Scientist: The target is a DUF6415 family natural product biosynthesis protein from Streptomyces: MSAPSPGADTSDAPPPSGPTRPAMCAAASWFLNQTTLPRHQTVKLFGEDFSAFLEQLIPQIEQLARRCAEDDTQALIALVALAGAAEARRRLGVAERPGLSGEVERVKRLARSVVALHDHYGALTDTLRHARP

The starting nanobody, numbered sequentially along the chain, is: QVQLQESGGGLVQAGGSLRLSCAASGSISSIWKMGWYRQAPGKQRELLASISSLGITKYADSVKDRFTISRDNAKNTVYLQINSLKPEDTAVYYCNSRPSRFFLGSVEYWGQGTQVTVSS

Structure prediction before any mutation:
Amino acid sequence: MSAPSPGADTSDAPPPSGPTRPAMCAAASWFLNQTTLPRHQTVKLFGEDFSAFLEQLIPQIEQLARRCAEDDTQALIALVALAGAAEARRRLGVAERPGLSGEVERVKRLARSVVALHDHYGALTDTLRHARP
Amino acid sequence: QVQLQESGGGLVQAGGSLRLSCAASGSISSIWKMGWYRQAPGKQRELLASISSLGITKYADSVKDRFTISRDNAKNTVYLQINSLKPEDTAVYYCNSRPSRFFLGSVEYWGQGTQVTVSS
């Protein structure tokens, strides 16, 4: 018994599959619209979820954007998506705050990136689907 | 399922440096974020640094100018370079993998720790 107690959450019922992009985007939008401060543990859980979502989506966005950039008519869509991914990377590097208010603001910025990257993913995949001969 | 093994601790004089290593083995596909913690006698465990699967790093303010976290994906190993060591850095150093509900199968794992002792 050498390991200290970890902070792993208990799950009630396992989901049949992992979280979807629309579900995570809805969670981010909900978080952004809160008018009262959530409890510190709730903010921490959302922060980890949004961070994990962004970590998974950023390389997919970057890969899709490189494919779109090969076509001059689609280069603007690619540039905007890459800028969003770069901003998400920067936000992911911001350390957790000890105070509730500061941590809420940090997690709100992550949530804005979740919404933005969800939208960029859709724009990139739509562009690639319609561009194929 | 995942085993984490720290190494590289030891006795060092104040002002010195060490590089700690944390090797991961087993079902490592469930790991998305690794961190280093320390616990001095009679104190609570504190987070020092973390690194994500994309290589994004974070540091506690108390160590950000002296400690550097890095990873070698080919070796499934995370490092903590600890410089300009002070006697107050004396502690057991632990590595950890952080869970996430978004990553399927993600579970928190801890290593057994490596002792760092800084003499004045």

Colleague: All structures and effects on binding here come from computation rather than experiment.

Scientist: What does S53F, in the binder's CDR2, do?

Colleague: Computed binding goes down sharply from the starting design, our reference. The serine only grazes target E55, and with phenylalanine no reliable pose emerges. A rigid ring may be hard to accommodate here.

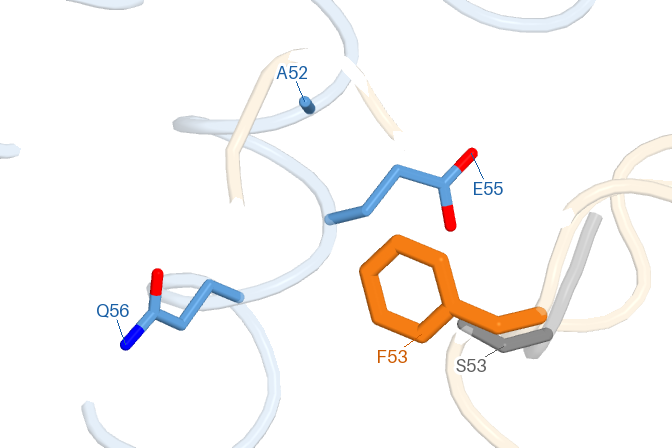
S53F overlaid on the reference pose near target A52, E55 and Q56, with the old side chain gray, the new one orange and target residues blue. The close-ups each come from a single predicted structure, whose polar contacts are dashed; the text goes by what most predictions agree on, which may be fewer bonds.

Scientist: And S52Y, next door?

Colleague: That is computed to be strongly unfavorable. Binder S52 hydrogen-bonds to target E55, while the mutant has no dependable placement. Tyrosine keeps a hydroxyl, but probably holds it too far out.

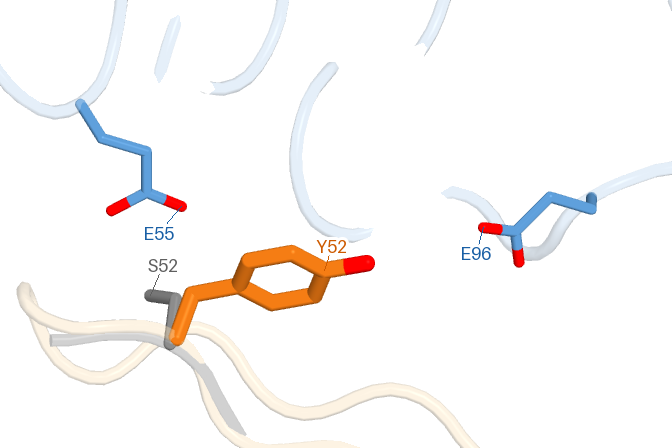
S52Y overlaid on the reference pose, with target E55 and E96.

Scientist: What about S52L?

Colleague: Computed binding falls steeply, again without a trustworthy pose. Leucine cannot supply the side-chain hydrogen bond to target E55. Together, these mutants suggest the position needs something both small and polar.

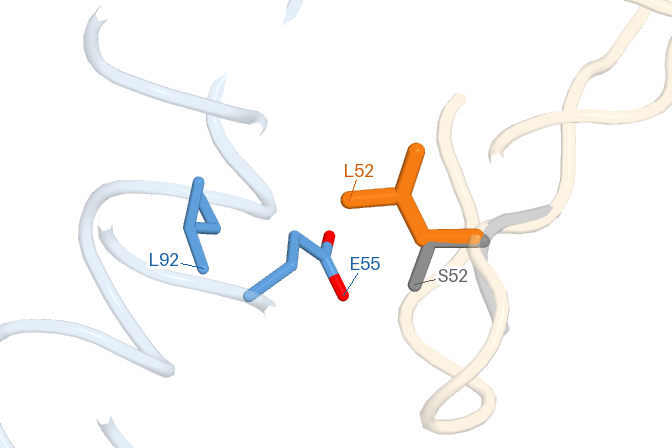
S52L overlaid on the reference pose, with target E55 and L92.

Scientist: How does P99T fare in CDR3?

Colleague: Computed binding goes up substantially, and this mutant becomes the reference. Neither residue touches the target consistently, but the pose shifts. Binder W32 now rests against target E48, binder R98 forms a salt bridge with that glutamate, and binder F102 trades target M24 for G18. Binder R101 loses its salt bridge to target D49. Removing proline's backbone constraint may let the loop settle differently.

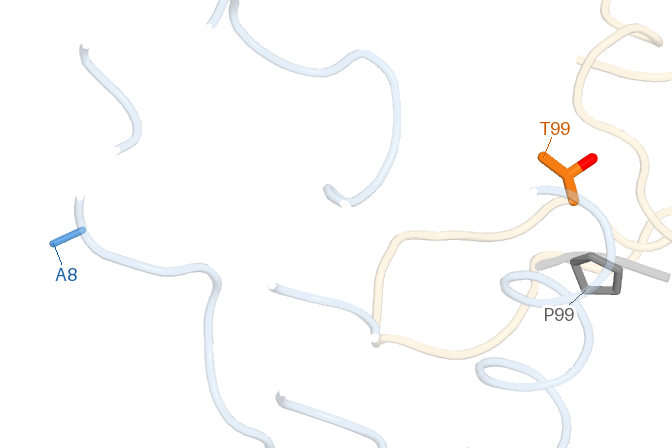
P99T, with target A8.

Scientist: What happens with F102T, further along that loop?

Colleague: Computed binding is essentially unchanged, so the reference stays. The phenylalanine lies against target loop residues S17, G18 and P19, whereas threonine only brushes P19 and D49. Binder F103 moves from target F53 to M24. The loop may be adaptable enough to absorb the loss.

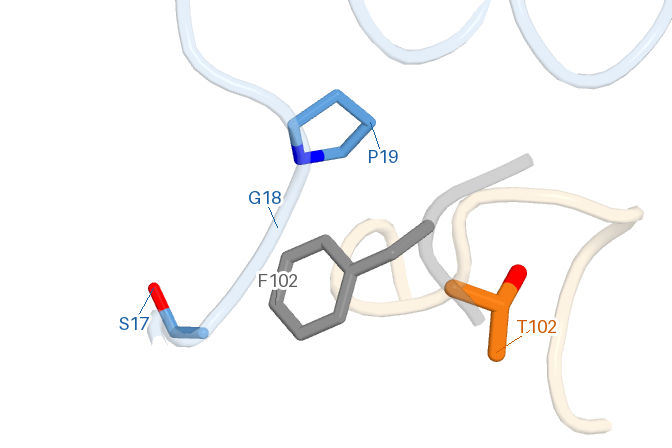
F102T, with target S17, G18 and P19.

Scientist: And its neighbor, with F103Y?

Colleague: The change is computed to be roughly neutral. Binder F103 sits against target P19, A23, A27 and F53. Tyrosine keeps only P19 of these, but adds a backbone hydrogen bond to target D49, while binder F102 picks up target M24 and D49. Gains and losses may cancel.

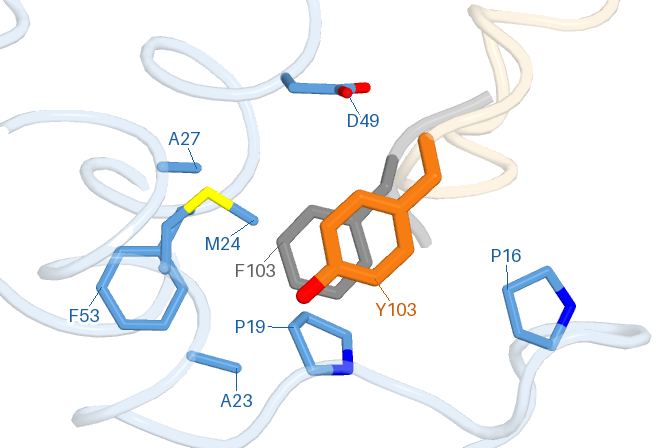
F103Y, with target residues including P19, A23, A27, D49 and F53.

Scientist: What does S100G do in the same loop?

Colleague: Computed binding goes down. The serine's light touch on target A52 disappears, and binder F103 swaps target F53 for M24, although binder K33 gains a salt bridge to target E48. Those contacts give no clear explanation; glycine may make the loop too flexible.

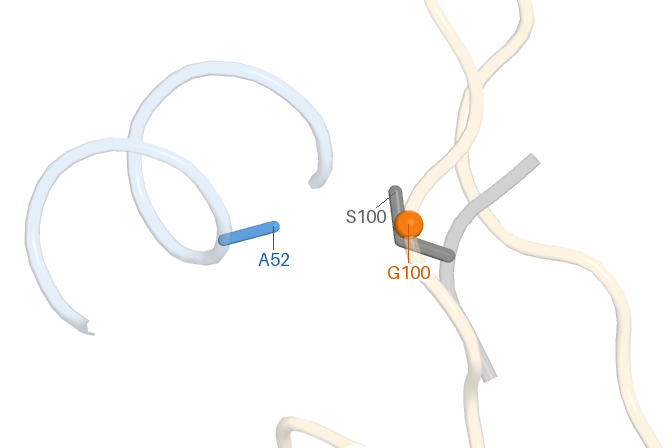
S100G, with target A52.

Scientist: Back in CDR2, what about I56Y?

Colleague: It is computed to be very unfavorable. Isoleucine nestles against target R89 and L92. Tyrosine keeps L92, reaches G93 and hydrogen-bonds to the R89 backbone, but the pose shifts. Binder K58 loses target G93 and binder F103 loses target F53, while binder S100 and F102 gain contacts with target D49. The larger ring may displace the binder at a cost the new contacts cannot repay.

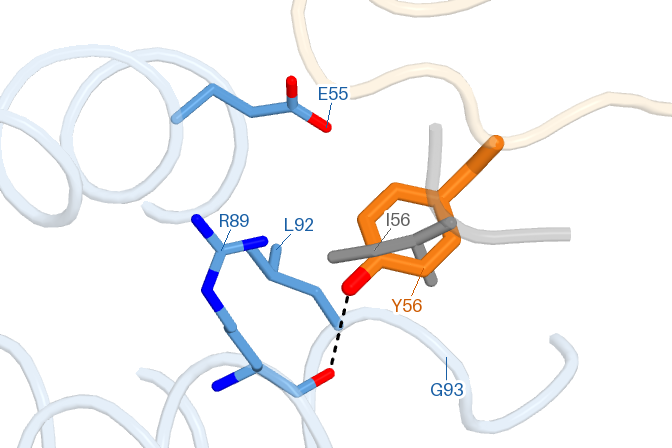
I56Y, with target E55, R89, L92 and G93.

Scientist: And L54D in that loop?

Colleague: Computed binding drops heavily, and no convincing pose is found. The binder's leucine lies against target E55, I58 and P59, with a backbone hydrogen bond to E55. Aspartate would put a negative charge beside that glutamate and against a hydrophobic patch, a likely mismatch.

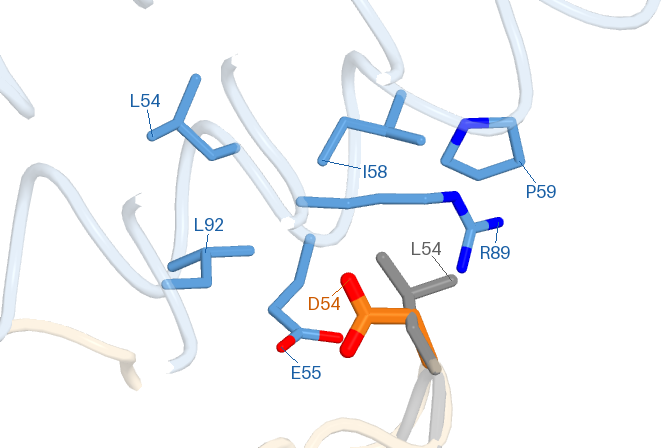
Binder L54D overlaid on the reference pose, with target residues including E55, I58 and P59.

Scientist: What does W32L do in CDR1?

Colleague: That change is computed to be unfavorable. Tryptophan spans target E48, S51 and A52, but leucine reaches only A52. Binder F103 also loses target A23, and binder R98 ends up near target K44, another positive charge. The broad ring seems to cover this helix in a way leucine cannot.

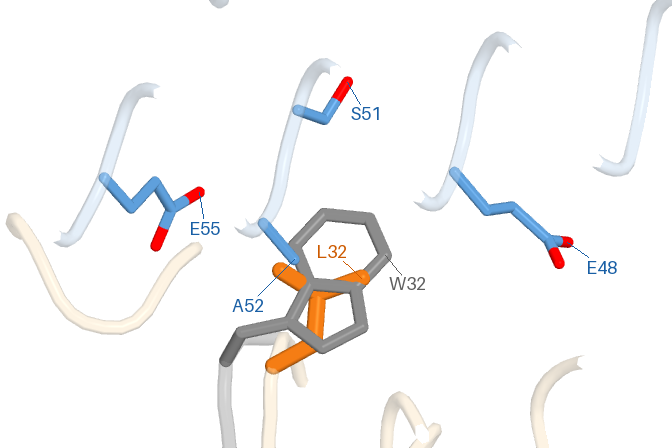
W32L, with target E48, S51, A52 and E55.

Scientist: Returning to CDR2, how does S53R fare?

Colleague: Computed binding holds about level. In the current reference the serine hydrogen-bonds to target E55, and arginine retains a link through a backbone hydrogen bond. Size alone therefore seems not to explain the phenylalanine result, though that came before P99T. A flexible, polar chain may be easier to accommodate.

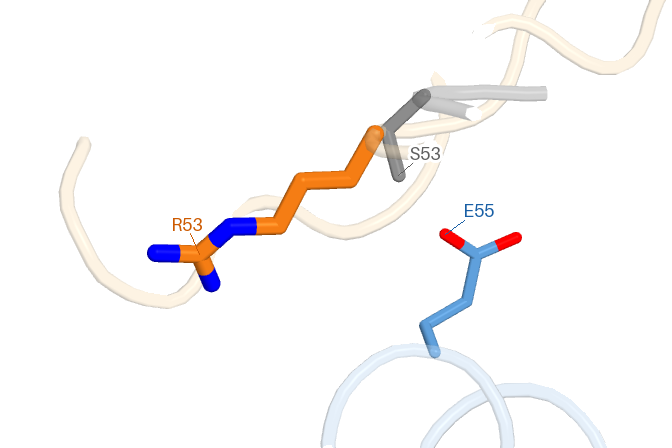
S53R, with target E55.

Scientist: What if CDR3 loses a ring, with F103A?

Colleague: There is little difference in computed binding. Alanine gives up the packing against target P19, A23, A27 and F53, and just skims M24 and D49. Elsewhere, binder S27 meets target D12 and binder F102 meets target P15, while binder I56 loses target R89. With tyrosine also tolerated, phenylalanine appears dispensable here.

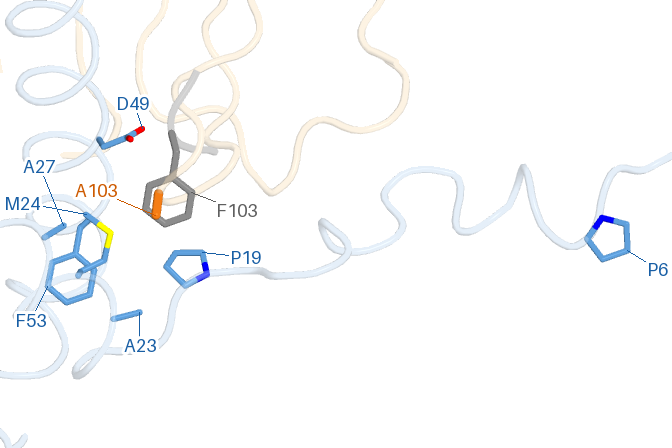
F103A, with target residues including P19, A23, M24, A27, D49 and F53.

Scientist: And L54Y in CDR2?

Colleague: This one is computed to be highly unfavorable, with no credible pose. Where leucine fits against target E55, I58 and P59, tyrosine's longer, rigid side chain may lack room.

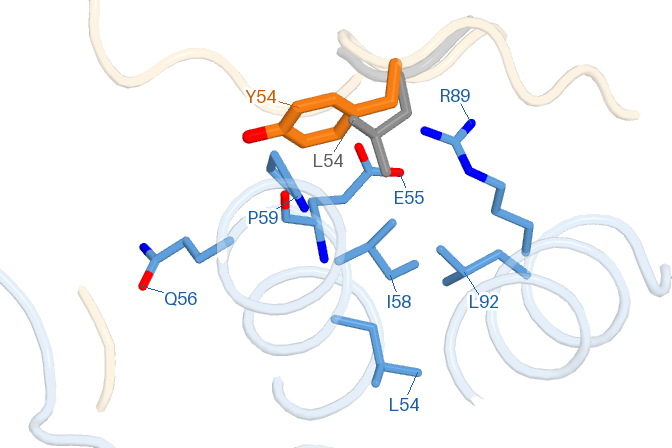
Binder L54Y overlaid on the reference pose, with target residues including E55, I58 and P59.

Scientist: What about L54V?

Colleague: Computed binding hardly moves, so the reference keeps leucine. Valine preserves the backbone hydrogen bond to target E55 and the packing against E55 and P59. It loses target I58 but gains packing and a backbone hydrogen bond with target R89. Set beside aspartate and tyrosine, this suggests a preference for a modest aliphatic side chain.

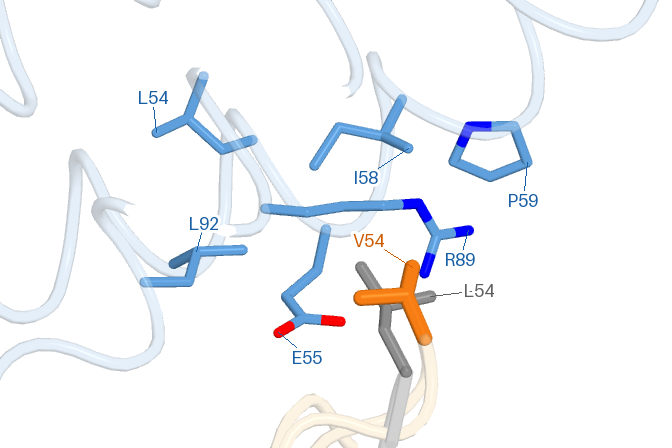
Binder L54V, with target residues including E55, I58, P59 and R89.

Scientist: What does S106T do in CDR3?

Colleague: Computed binding goes up, making this mutant the reference. Threonine keeps serine's hydrogen bond to target E48 and also packs against it, plausibly thanks to the added methyl group. Binder W32 gains a hydrogen bond to target E48, and binder S100 to target D49. Binder F102 reaches target M24, while binder F103 leaves target F53.

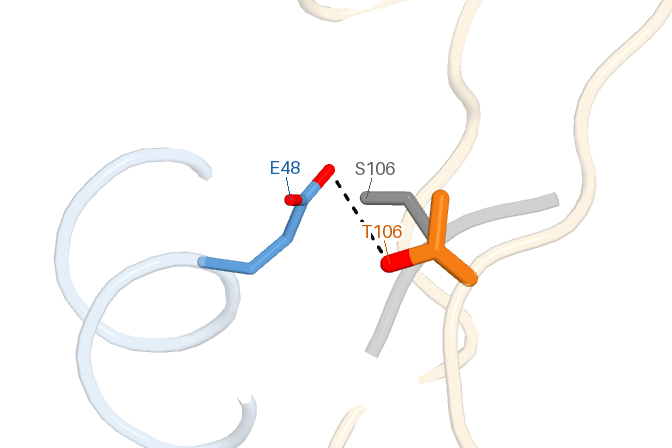
S106T, with target E48.

Scientist: And R98F, near the start of that loop?

Colleague: It is computed to be unfavorable. Arginine's salt bridge to target E48 is gone, and phenylalanine finds no lasting contact. Binder W32 also loses its hydrogen bond to that glutamate, so the positive charge may help organize this acidic site.

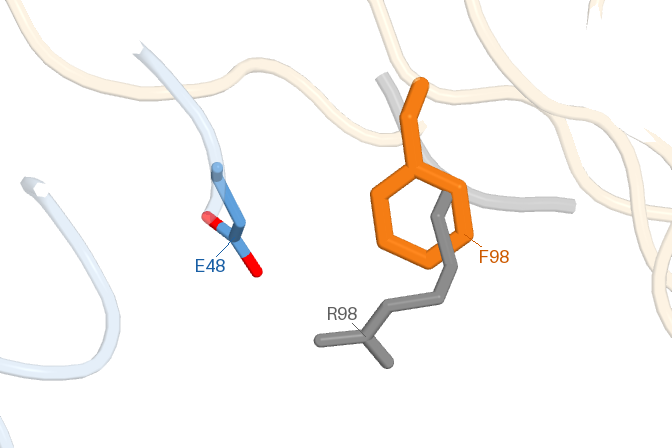
R98F, with target E48.

Scientist: Which design comes out best overall?

Colleague: The one carrying P99T and S106T, with a confidently modelled interface and computed binding far above the start: QVQLQESGGGLVQAGGSLRLSCAASGSISSIWKMGWYRQAPGKQRELLASISSLGITKYADSVKDRFTISRDNAKNTVYLQINSLKPEDTAVYYCNSRTSRFFLGTVEYWGQGTQVTVSS

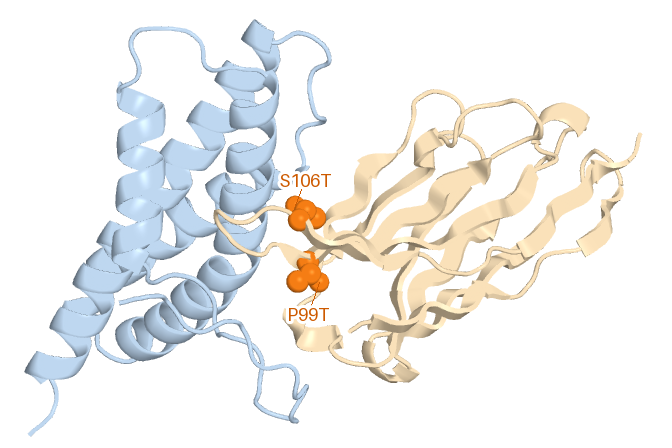
The final complex, with the target pale blue, the binder pale orange and the changed side chains, T99 and T106, as orange spheres.

Scientist: So what does this target want from a binder?

Colleague: The predictions favor a binder organized around target E48 and E55. For E48, they favor a broad aromatic ring at binder position 32, a positive charge at 98 and threonine at 106. For E55, they favor a small hydrogen-bonding serine at binder position 52, with serine or arginine at 53.

Binder position 54 suits leucine or valine beside target P59, and 56 suits isoleucine against target R89 and L92. In CDR3, threonine is preferred to proline at 99, and serine to glycine at 100. Binder F102 and F103 cover the patch around target P19 and M24, yet each could be replaced on its own with little computed effect.

The changes to avoid are aromatic rings at binder positions 52, 53, 54 and 56, leucine at 52, a negative charge at 54, and giving up binder W32 or R98.